# Tuning a minibinder against the catalytic subunit of YedYZ

The target was the molybdopterin-dependent catalytic subunit, or possibly one domain of it, of the DMSO/TMAO reductase YedYZ from Actinomycetes. Its site combined exposed arginines, small nonpolar side chains and accessible backbone. Nothing was tested at the bench: all structures and effects on binding are a model's predictions.

Target sequence: MKLNTSVTHRLSALGIAFAACVTLSGAAQAPAAANNAVAGATVASGRDVGERVTLLVDGAVNQPGQLSVADLARLPRQRVTVTFQSGSGSQTHTYTGPLLVDVLDKVQPRFDPAVKNDKLRHVVTATGSDGYRAAVAWGEIDADFEAKSVLVALTEDGRPAADGRPRLVVPGDLHGGRYVSGLVQLHLDAAGD

Starting binder, 63 residues: MRPELTYRKGDYTLEKYPDAFFLFDKDDNLLYEYDSENASDVEEEDLEAVFDELLRRFEEERA

Modelled complex:
Amino acid sequence: MKLNTSVTHRLSALGIAFAACVTLSGAAQAPAAANNAVAGATVASGRDVGERVTLLVDGAVNQPGQLSVADLARLPRQRVTVTFQSGSGSQTHTYTGPLLVDVLDKVQPRFDPAVKNDKLRHVVTATGSDGYRAAVAWGEIDADFEAKSVLVALTEDGRPAADGRPRLVVPGDLHGGRYVSGLVQLHLDAAGD
Amino acid sequence: MRPELTYRKGDYTLEKYPDAFFLFDKDDNLLYEYDSENASDVEEEDLEAVFDELLRRFEEERA
Repeated sequence: MKLNTSVTHRLSALGIAFAACVTLSGAAQAPAAANNAVAGATVASGRDVGERVTLLVDGAVNQPGQLSVADLARLPRQRVTVTFQSGSGSQTHTYTGPLLVDVLDKVQPRFDPAVKNDKLRHVVTATGSDGYRAAVAWGEIDADFEAKSVLVALTEDGRPAADGRPRLVVPGDLHGGRYVSGLVQLHLDAAGD
Repeated sequence: MRPELTYRKGDYTLEKYPDAFFLFDKDDNLLYEYDSENASDVEEEDLEAVFDELLRRFEEERA
């Protein structure tokens, strides 16, 4: 690693301590065999062992698909701090992730132009890995209507979930019942007539 | 939005955004997010040091 005054200043500004050059001149002689220990603890997460976490986004869309967490991270990112009631009591957390509407826009919602305000008849059903579901009407997230900043959150308080899956975040809800954890699917469909 | 810079080493990828870094595994799973207002000042030559530190932190949290 090249360590000049500019690099040192930028790393310090990040709050990252960097001592590798000094340590490397002494620690370069440390036998690699000790570092040969199986990294089972780091791969014990299960997420790192050959399985991609994806979110299925389908229904009344032109481009249904499986979105990886990296796909979601590349959408415009929002940060919200919310308080809601849960079975564990009052929860206050900061979430980061894309807006639900931006995730849906990536797969091109298919609304019928012959039907006046067809999008307002549509509902997004969010399904968690344990089968739990909650619904968000399109009018709740549409910029011309309620414009609620519902997130497909990738982190809670700066950390991904243990299963690596997103969580639905519904700011303004008093209770956390629509905060679907372990998201596996977002399904857009017209509400029944 | 696209990352401003990307750094790959082994089975991991670091992505730099104006206000954050993301560390991914080979399957694009998010392992670590580091938010910093000073991420905007980070240059390509800094990325290995940032990568090594964030991977170290991730491994310590999972241990």

The binder initially laid its strands and loops against the target's G50 to V53 stretch, helical A70 and A73, and nearby arginines, while its helix reached the target's N-terminal segment. Each variant was built on and compared with the baseline, the best design up to that point. Substituted positions always belong to the binder.

## E to K at position 53, R to K at position 62

With these two lysines in the binder's helix, the modelled interaction got weaker. E53 had packed against target I16, while R62 had only grazed target R47. The charge reversal was the bigger chemical change, but the variant had no reliable placement that could show which substitution mattered.

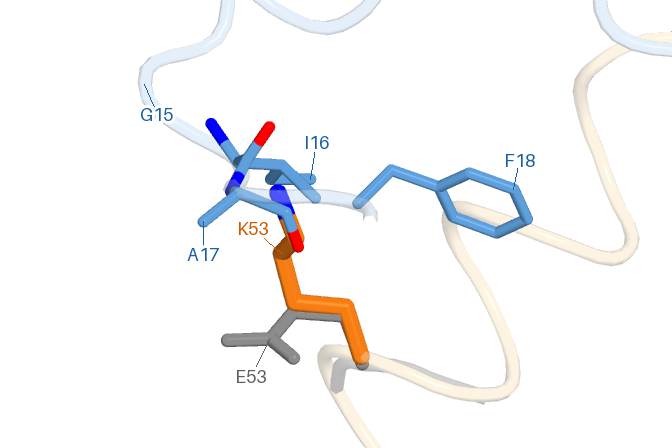
E to K at position 53, overlaid on the earlier pose near target G15 to F18, with the old side chain gray, the new one orange and target residues blue. Each close-up shows one of several predicted models, with close polar atoms joined by dashes; a bond that most other predictions lack is treated as absent in the text.

## D to W at position 19, F to Y at position 24

The variant carrying W19 and Y24 was less likely to bind, by the model. Loop residue D19 had formed a salt bridge with target R77, which tryptophan cannot make. On the third strand, F24 had rested on target A70, a nonpolar contact that may not welcome a hydroxyl. The pose was uncertain, so both explanations remained inferences.

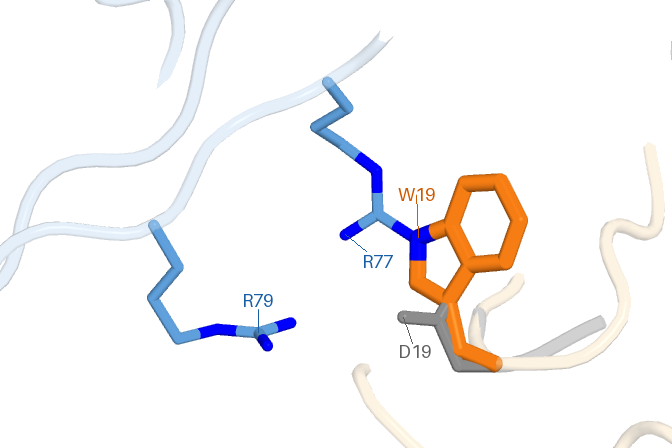
D to W at position 19, overlaid on the earlier pose beside target R77 and R79.

## F to I at position 24, E to D at position 45, E to R at position 61

Combining I24, D45 and R61 weakened the predicted interaction. The ring over target A70 was gone, and the helix acid that had paired with target K2 and R10 was shorter. E61 had paired with target R159, so an arginine there might be repelled. No dependable pose emerged to separate these effects.

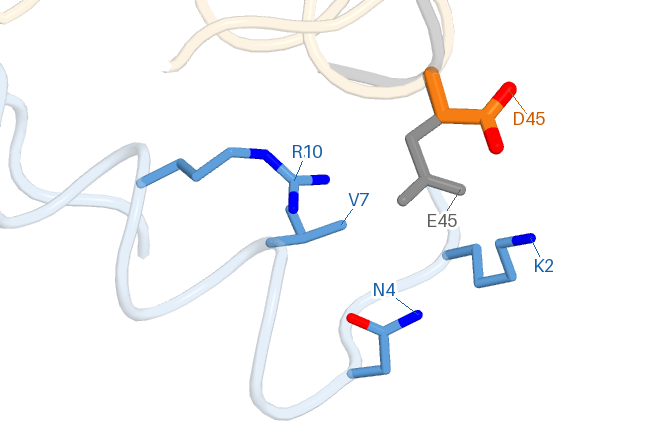
E to D at position 45, overlaid on the earlier pose near target K2, V7 and R10.

## D to F at position 27

Phenylalanine at this loop position made the binder more likely to bind, by the model. D27 had packed along target G50, E51 and R52 and hydrogen-bonded to the E51 backbone. F27 gave up that bond but kept the packing and its own backbone hydrogen bond to R52. The ring probably covered this stretch better, and it removed a negative charge beside the acidic E51. Although binder E45 lost its salt bridge with target K2, this variant became the baseline.

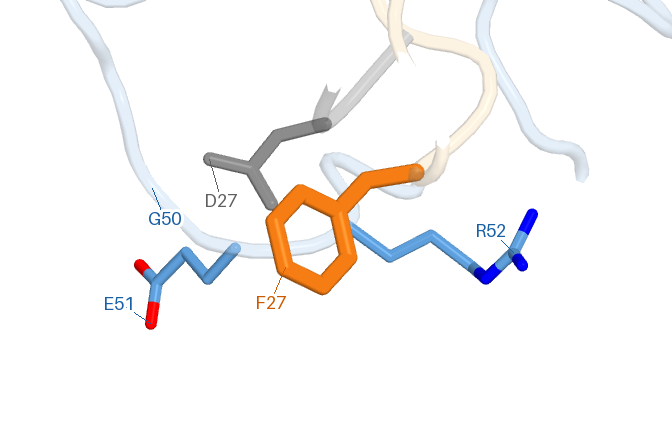
D to F at position 27, against target G50, E51 and R52.

## F to V at position 24, D to S at position 46, E to M at position 61

The modelled interaction became much weaker with V24, S46 and M61, and the binder could not be placed with confidence. F24 had spanned target A70 and A73, a reach valine probably lacks. In the helix, D46 and E61 had paired with target R10 and R159, and neither replacement carried a charge.

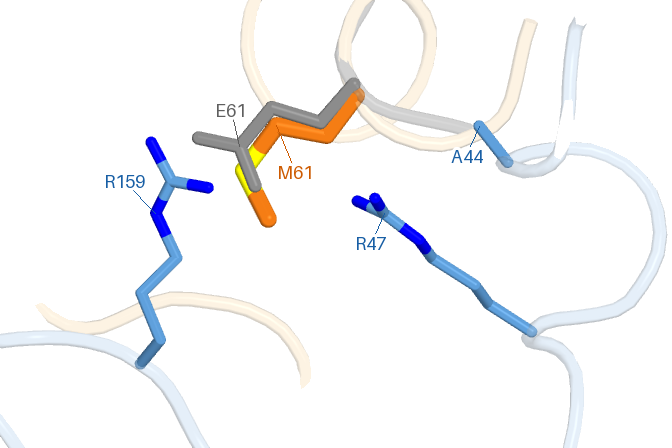
E to M at position 61, overlaid on the earlier pose near target A44, R47 and R159.

## M to D at position 1, N to I at position 29, E to V at position 61

By the model, a binder with D1, I29 and V61 was far less likely to bind. Binder M1 had bonded to target R74 through backbone alone, but the N29 side chain had hydrogen-bonded to the backbone of target E51 and V53. Isoleucine cannot do that, nor can valine replace the E61 salt bridge with target R159. The pose was too uncertain to apportion the loss.

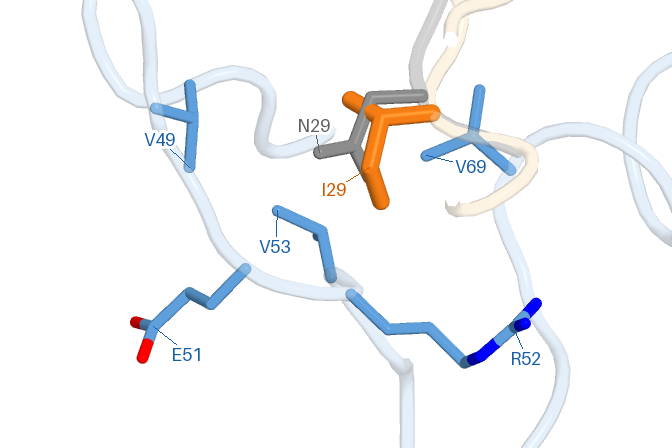
N to I at position 29, overlaid on the earlier pose near target E51, R52 and V53.

## F to W at position 22, N to M at position 29

Introducing W22 and M29 sharply weakened the modelled interaction and left no trustworthy pose. Third-strand F22 had packed on target A73 and R77, where tryptophan may have been too bulky. Methionine, like isoleucine, lacked the amide with which N29 held the target backbone.

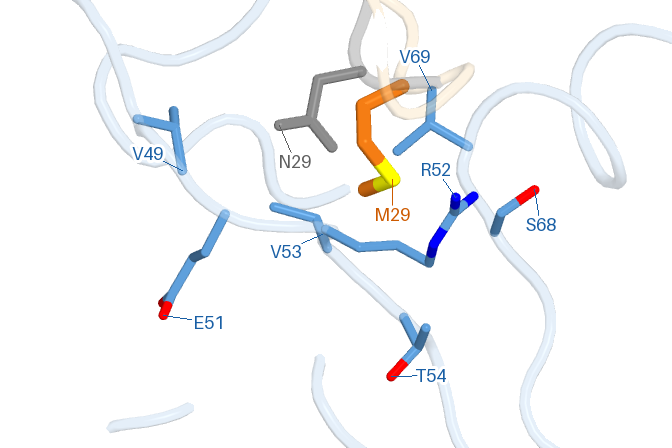
N to M at position 29, overlaid on the earlier pose near target E51, V53 and V69.

## L to M at position 30, Y to I at position 34, D to E at position 35

With M30, I34 and E35, the modelled interaction got much stronger. The pose shifted. Loop residue L30 had by then only brushed the target, whereas the flexible methionine packed on target L154 and P160. On the fourth strand, Y34 had packed and hydrogen-bonded at target L14; I34 lay on target A41 instead. E35 made only glancing contact with target R77 and R79, where D35 had formed salt bridges.

Binder F21 moved from target L14 to A37, and binder N38 left target A13. Binder Y32 settled on target S45, and binder L31 gained a backbone hydrogen bond with target G46. The gain plausibly came from this broad reseating and could not be credited to one substitution. All three entered the baseline.

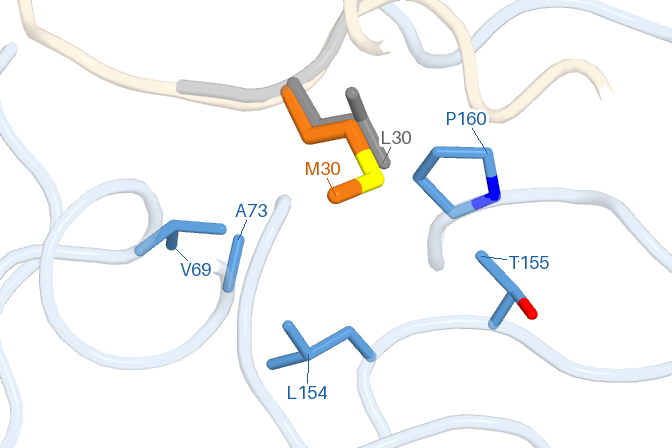
L to M at position 30, with the old binder overlaid on the new pose near target L154, T155 and P160.

## M to H at position 30, A to S at position 49, E to L at position 61

H30, S49 and L61 together made binding far less likely in the model, with no convincing placement. Histidine put a polar ring where methionine had met target L154 and P160. E61 had been hydrogen-bonding to target S45 in the shifted pose, which a leucine side chain cannot do. Helix residue A49 had scarcely reached the target.

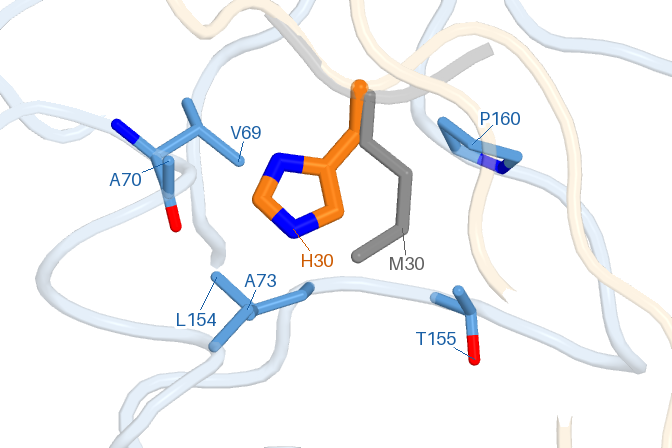
M to H at position 30, overlaid on the earlier pose near target V69, L154 and P160.

## D to Y at position 28, D to W at position 46, V to F at position 50

These three aromatic substitutions left the modelled interaction much weaker and the pose unresolved. Loop residue D28 had formed a salt bridge with target R52 and a backbone hydrogen bond with target A70; tyrosine removed the charge. D46 and V50 had faced the target helix around A34, where large rings may not have fitted.

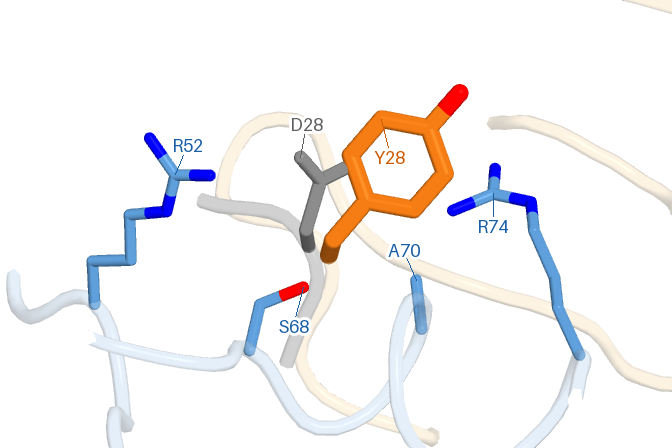
D to Y at position 28, near target R52, S68, A70 and R74.

## E to D at position 33, F to Y at position 58

The model rated the variant with D33 and Y58 more likely to bind. On the fourth strand, the shorter acid kept the salt bridge with target R77, the hydrogen bond to T96 and the packing on T155, but lost the T155 hydrogen bond and T96 packing. In the helix, Y58 packed on target S45 as F58 had. Binder D19 also lost its salt bridge with R77, so the contacts did not explain the gain. Both substitutions joined the baseline.

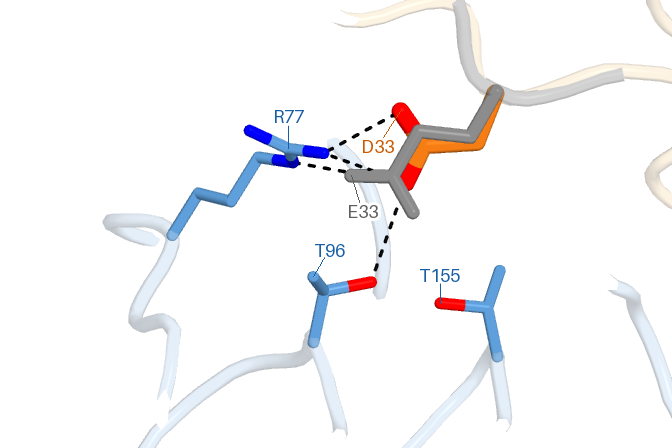
E to D at position 33, beside target R77, T96 and T155.

## Y to S at position 32

Serine alone at this fourth-strand position made the modelled interaction much weaker. Y32 had lain across target V43 and S45, while S32 barely reached V43 and P160. Binder F21 also lost target V38, and a new salt bridge between binder E61 and target R159 did not compensate. The large side chain apparently helped seat the binder on this loop.

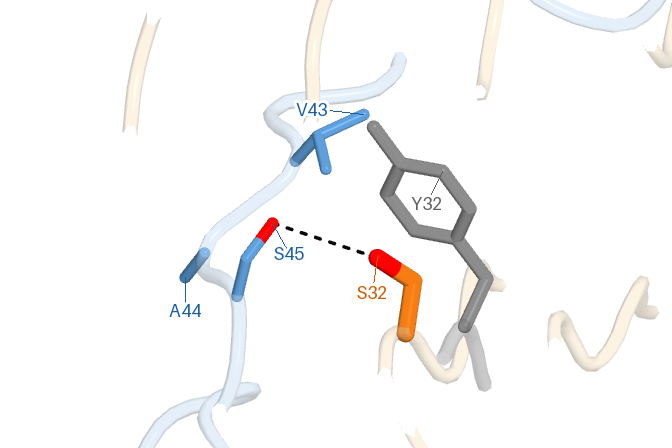
Y to S at position 32, beside target V43, A44 and S45.

## N to A at position 29, D to Q at position 33

With A29 and Q33, the binder was far less likely to bind, by the model. Alanine made no lasting contact where N29 had held target E51 and V53. Q33 kept its contacts with target T96 and T155 but lost the R77 salt bridge that both acids had made. Binder D19 regained its pairing with R77, while binder R57 and Y58 lost target A41 and S45. Either substitution could have driven the decline.

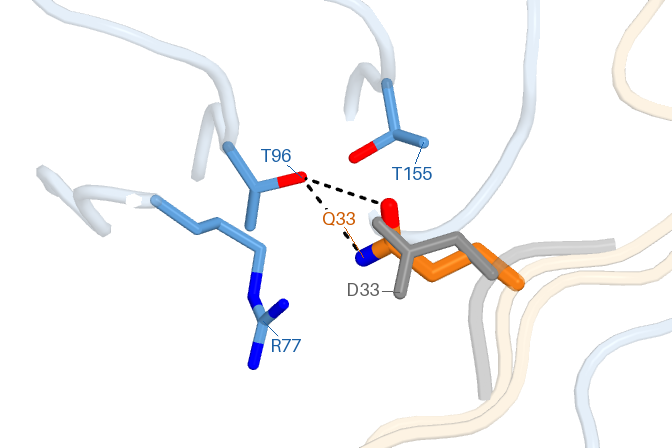
D to Q at position 33, beside target R77, T96 and T155.

## F to I at position 22, L to P at position 31

Predicted binding fell steeply with I22 and P31. Isoleucine still touched target A73 but no longer R77. Proline, which has no backbone NH, lost the fourth strand's hydrogen bond with target G46. Binder F27 also lost its bond to target R52, and M30 its packing on target P160, suggesting that the disturbance spread along the loop.

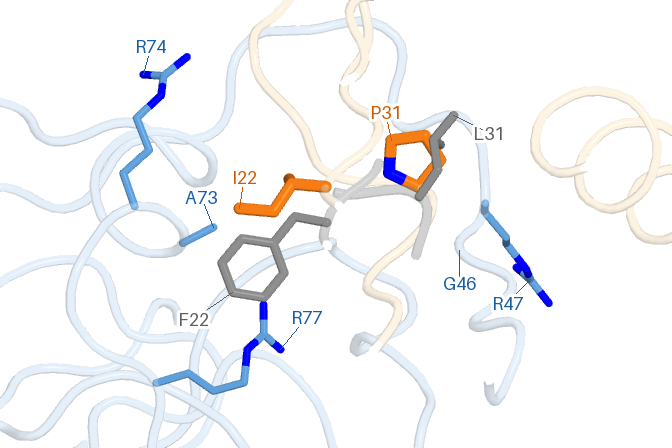
L to P at position 31 and F to I at position 22, near target G46, R47, A73 and R77.

## F to M at position 27, L to K at position 31, Y to F at position 58

The combination of M27, K31 and F58 gave a much weaker modelled interaction. M27 still packed on target G50 to R52 but lacked the backbone bond to R52. K31 bonded to the backbone of target R47, and the G46 bond disappeared. F58 slipped off target S45; since phenylalanine had packed there earlier, this may have reflected a general displacement more than the missing hydroxyl.

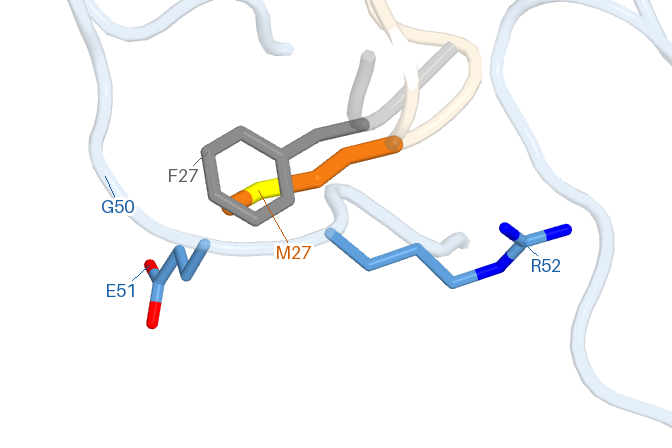
F to M at position 27, against target G50, E51 and R52.

## L to I at position 31, A to D at position 39, E to M at position 61

With I31, D39 and M61, the modelled interaction got weaker. Even isoleucine lost the backbone bond with target G46, perhaps because its branching altered the strand. M61 packed on target V43 but gave up the hydrogen bonds E61 had made to target S45, and binder Y32 also left S45. Loop position 39 contributed little contact before or after.

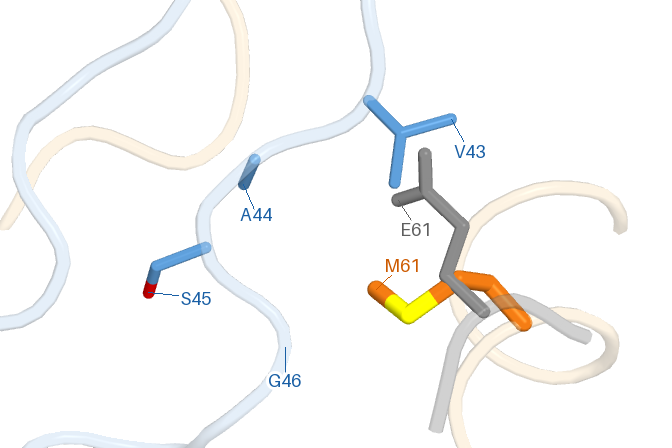
E to M at position 61, beside target V43, A44, S45 and G46.

## The resulting design

The best design carried F27, M30, D33, I34, E35 and Y58. It was far more likely to bind than the start, by the model, and its predicted interface was confident. In this structure, binder E35 did form salt bridges with target R77 and R79.

Final sequence: MRPELTYRKGDYTLEKYPDAFFLFDKFDNMLYDIESENASDVEEEDLEAVFDELLRRYEEERA

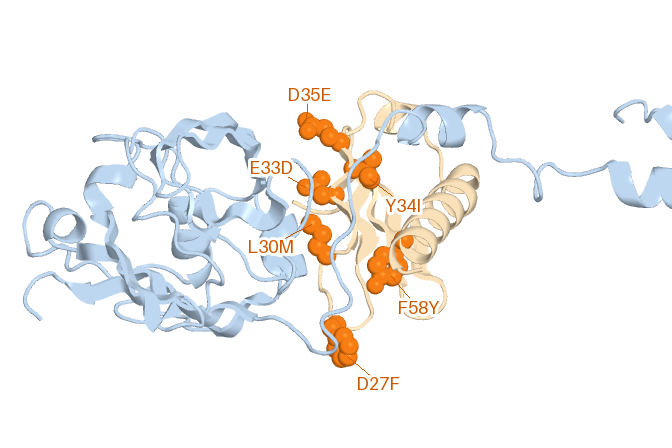
The final complex, with the target pale blue, the binder pale orange and side chains that differ from the start as orange spheres.

## What this target wants from a binder

The predictions favored an interface centered on binder positions 27 to 33. The clearest evidence, from single substitutions, supported phenylalanine over aspartate at 27, against target G50 to R52, and tyrosine over serine at 32, across target V43 and S45.

The remaining preferences were inferred from combined changes. Nonpolar packing came from F22 and F24 over target A70 and A73, and from M30 on target L154 and P160. Acids at 28, 33 and 35 complemented target R52, R77 and R79. N29 and E61 supplied side-chain hydrogen bonds to the target backbone, and only leucine, among the residues tried at 31, held the backbone bond with target G46.

The predictions argued against shrinking the aromatic contacts, removing the polar groups at 29 and 61, neutralizing the acids at 28 and 33, or adding bulk where the binder's helix faced target A34.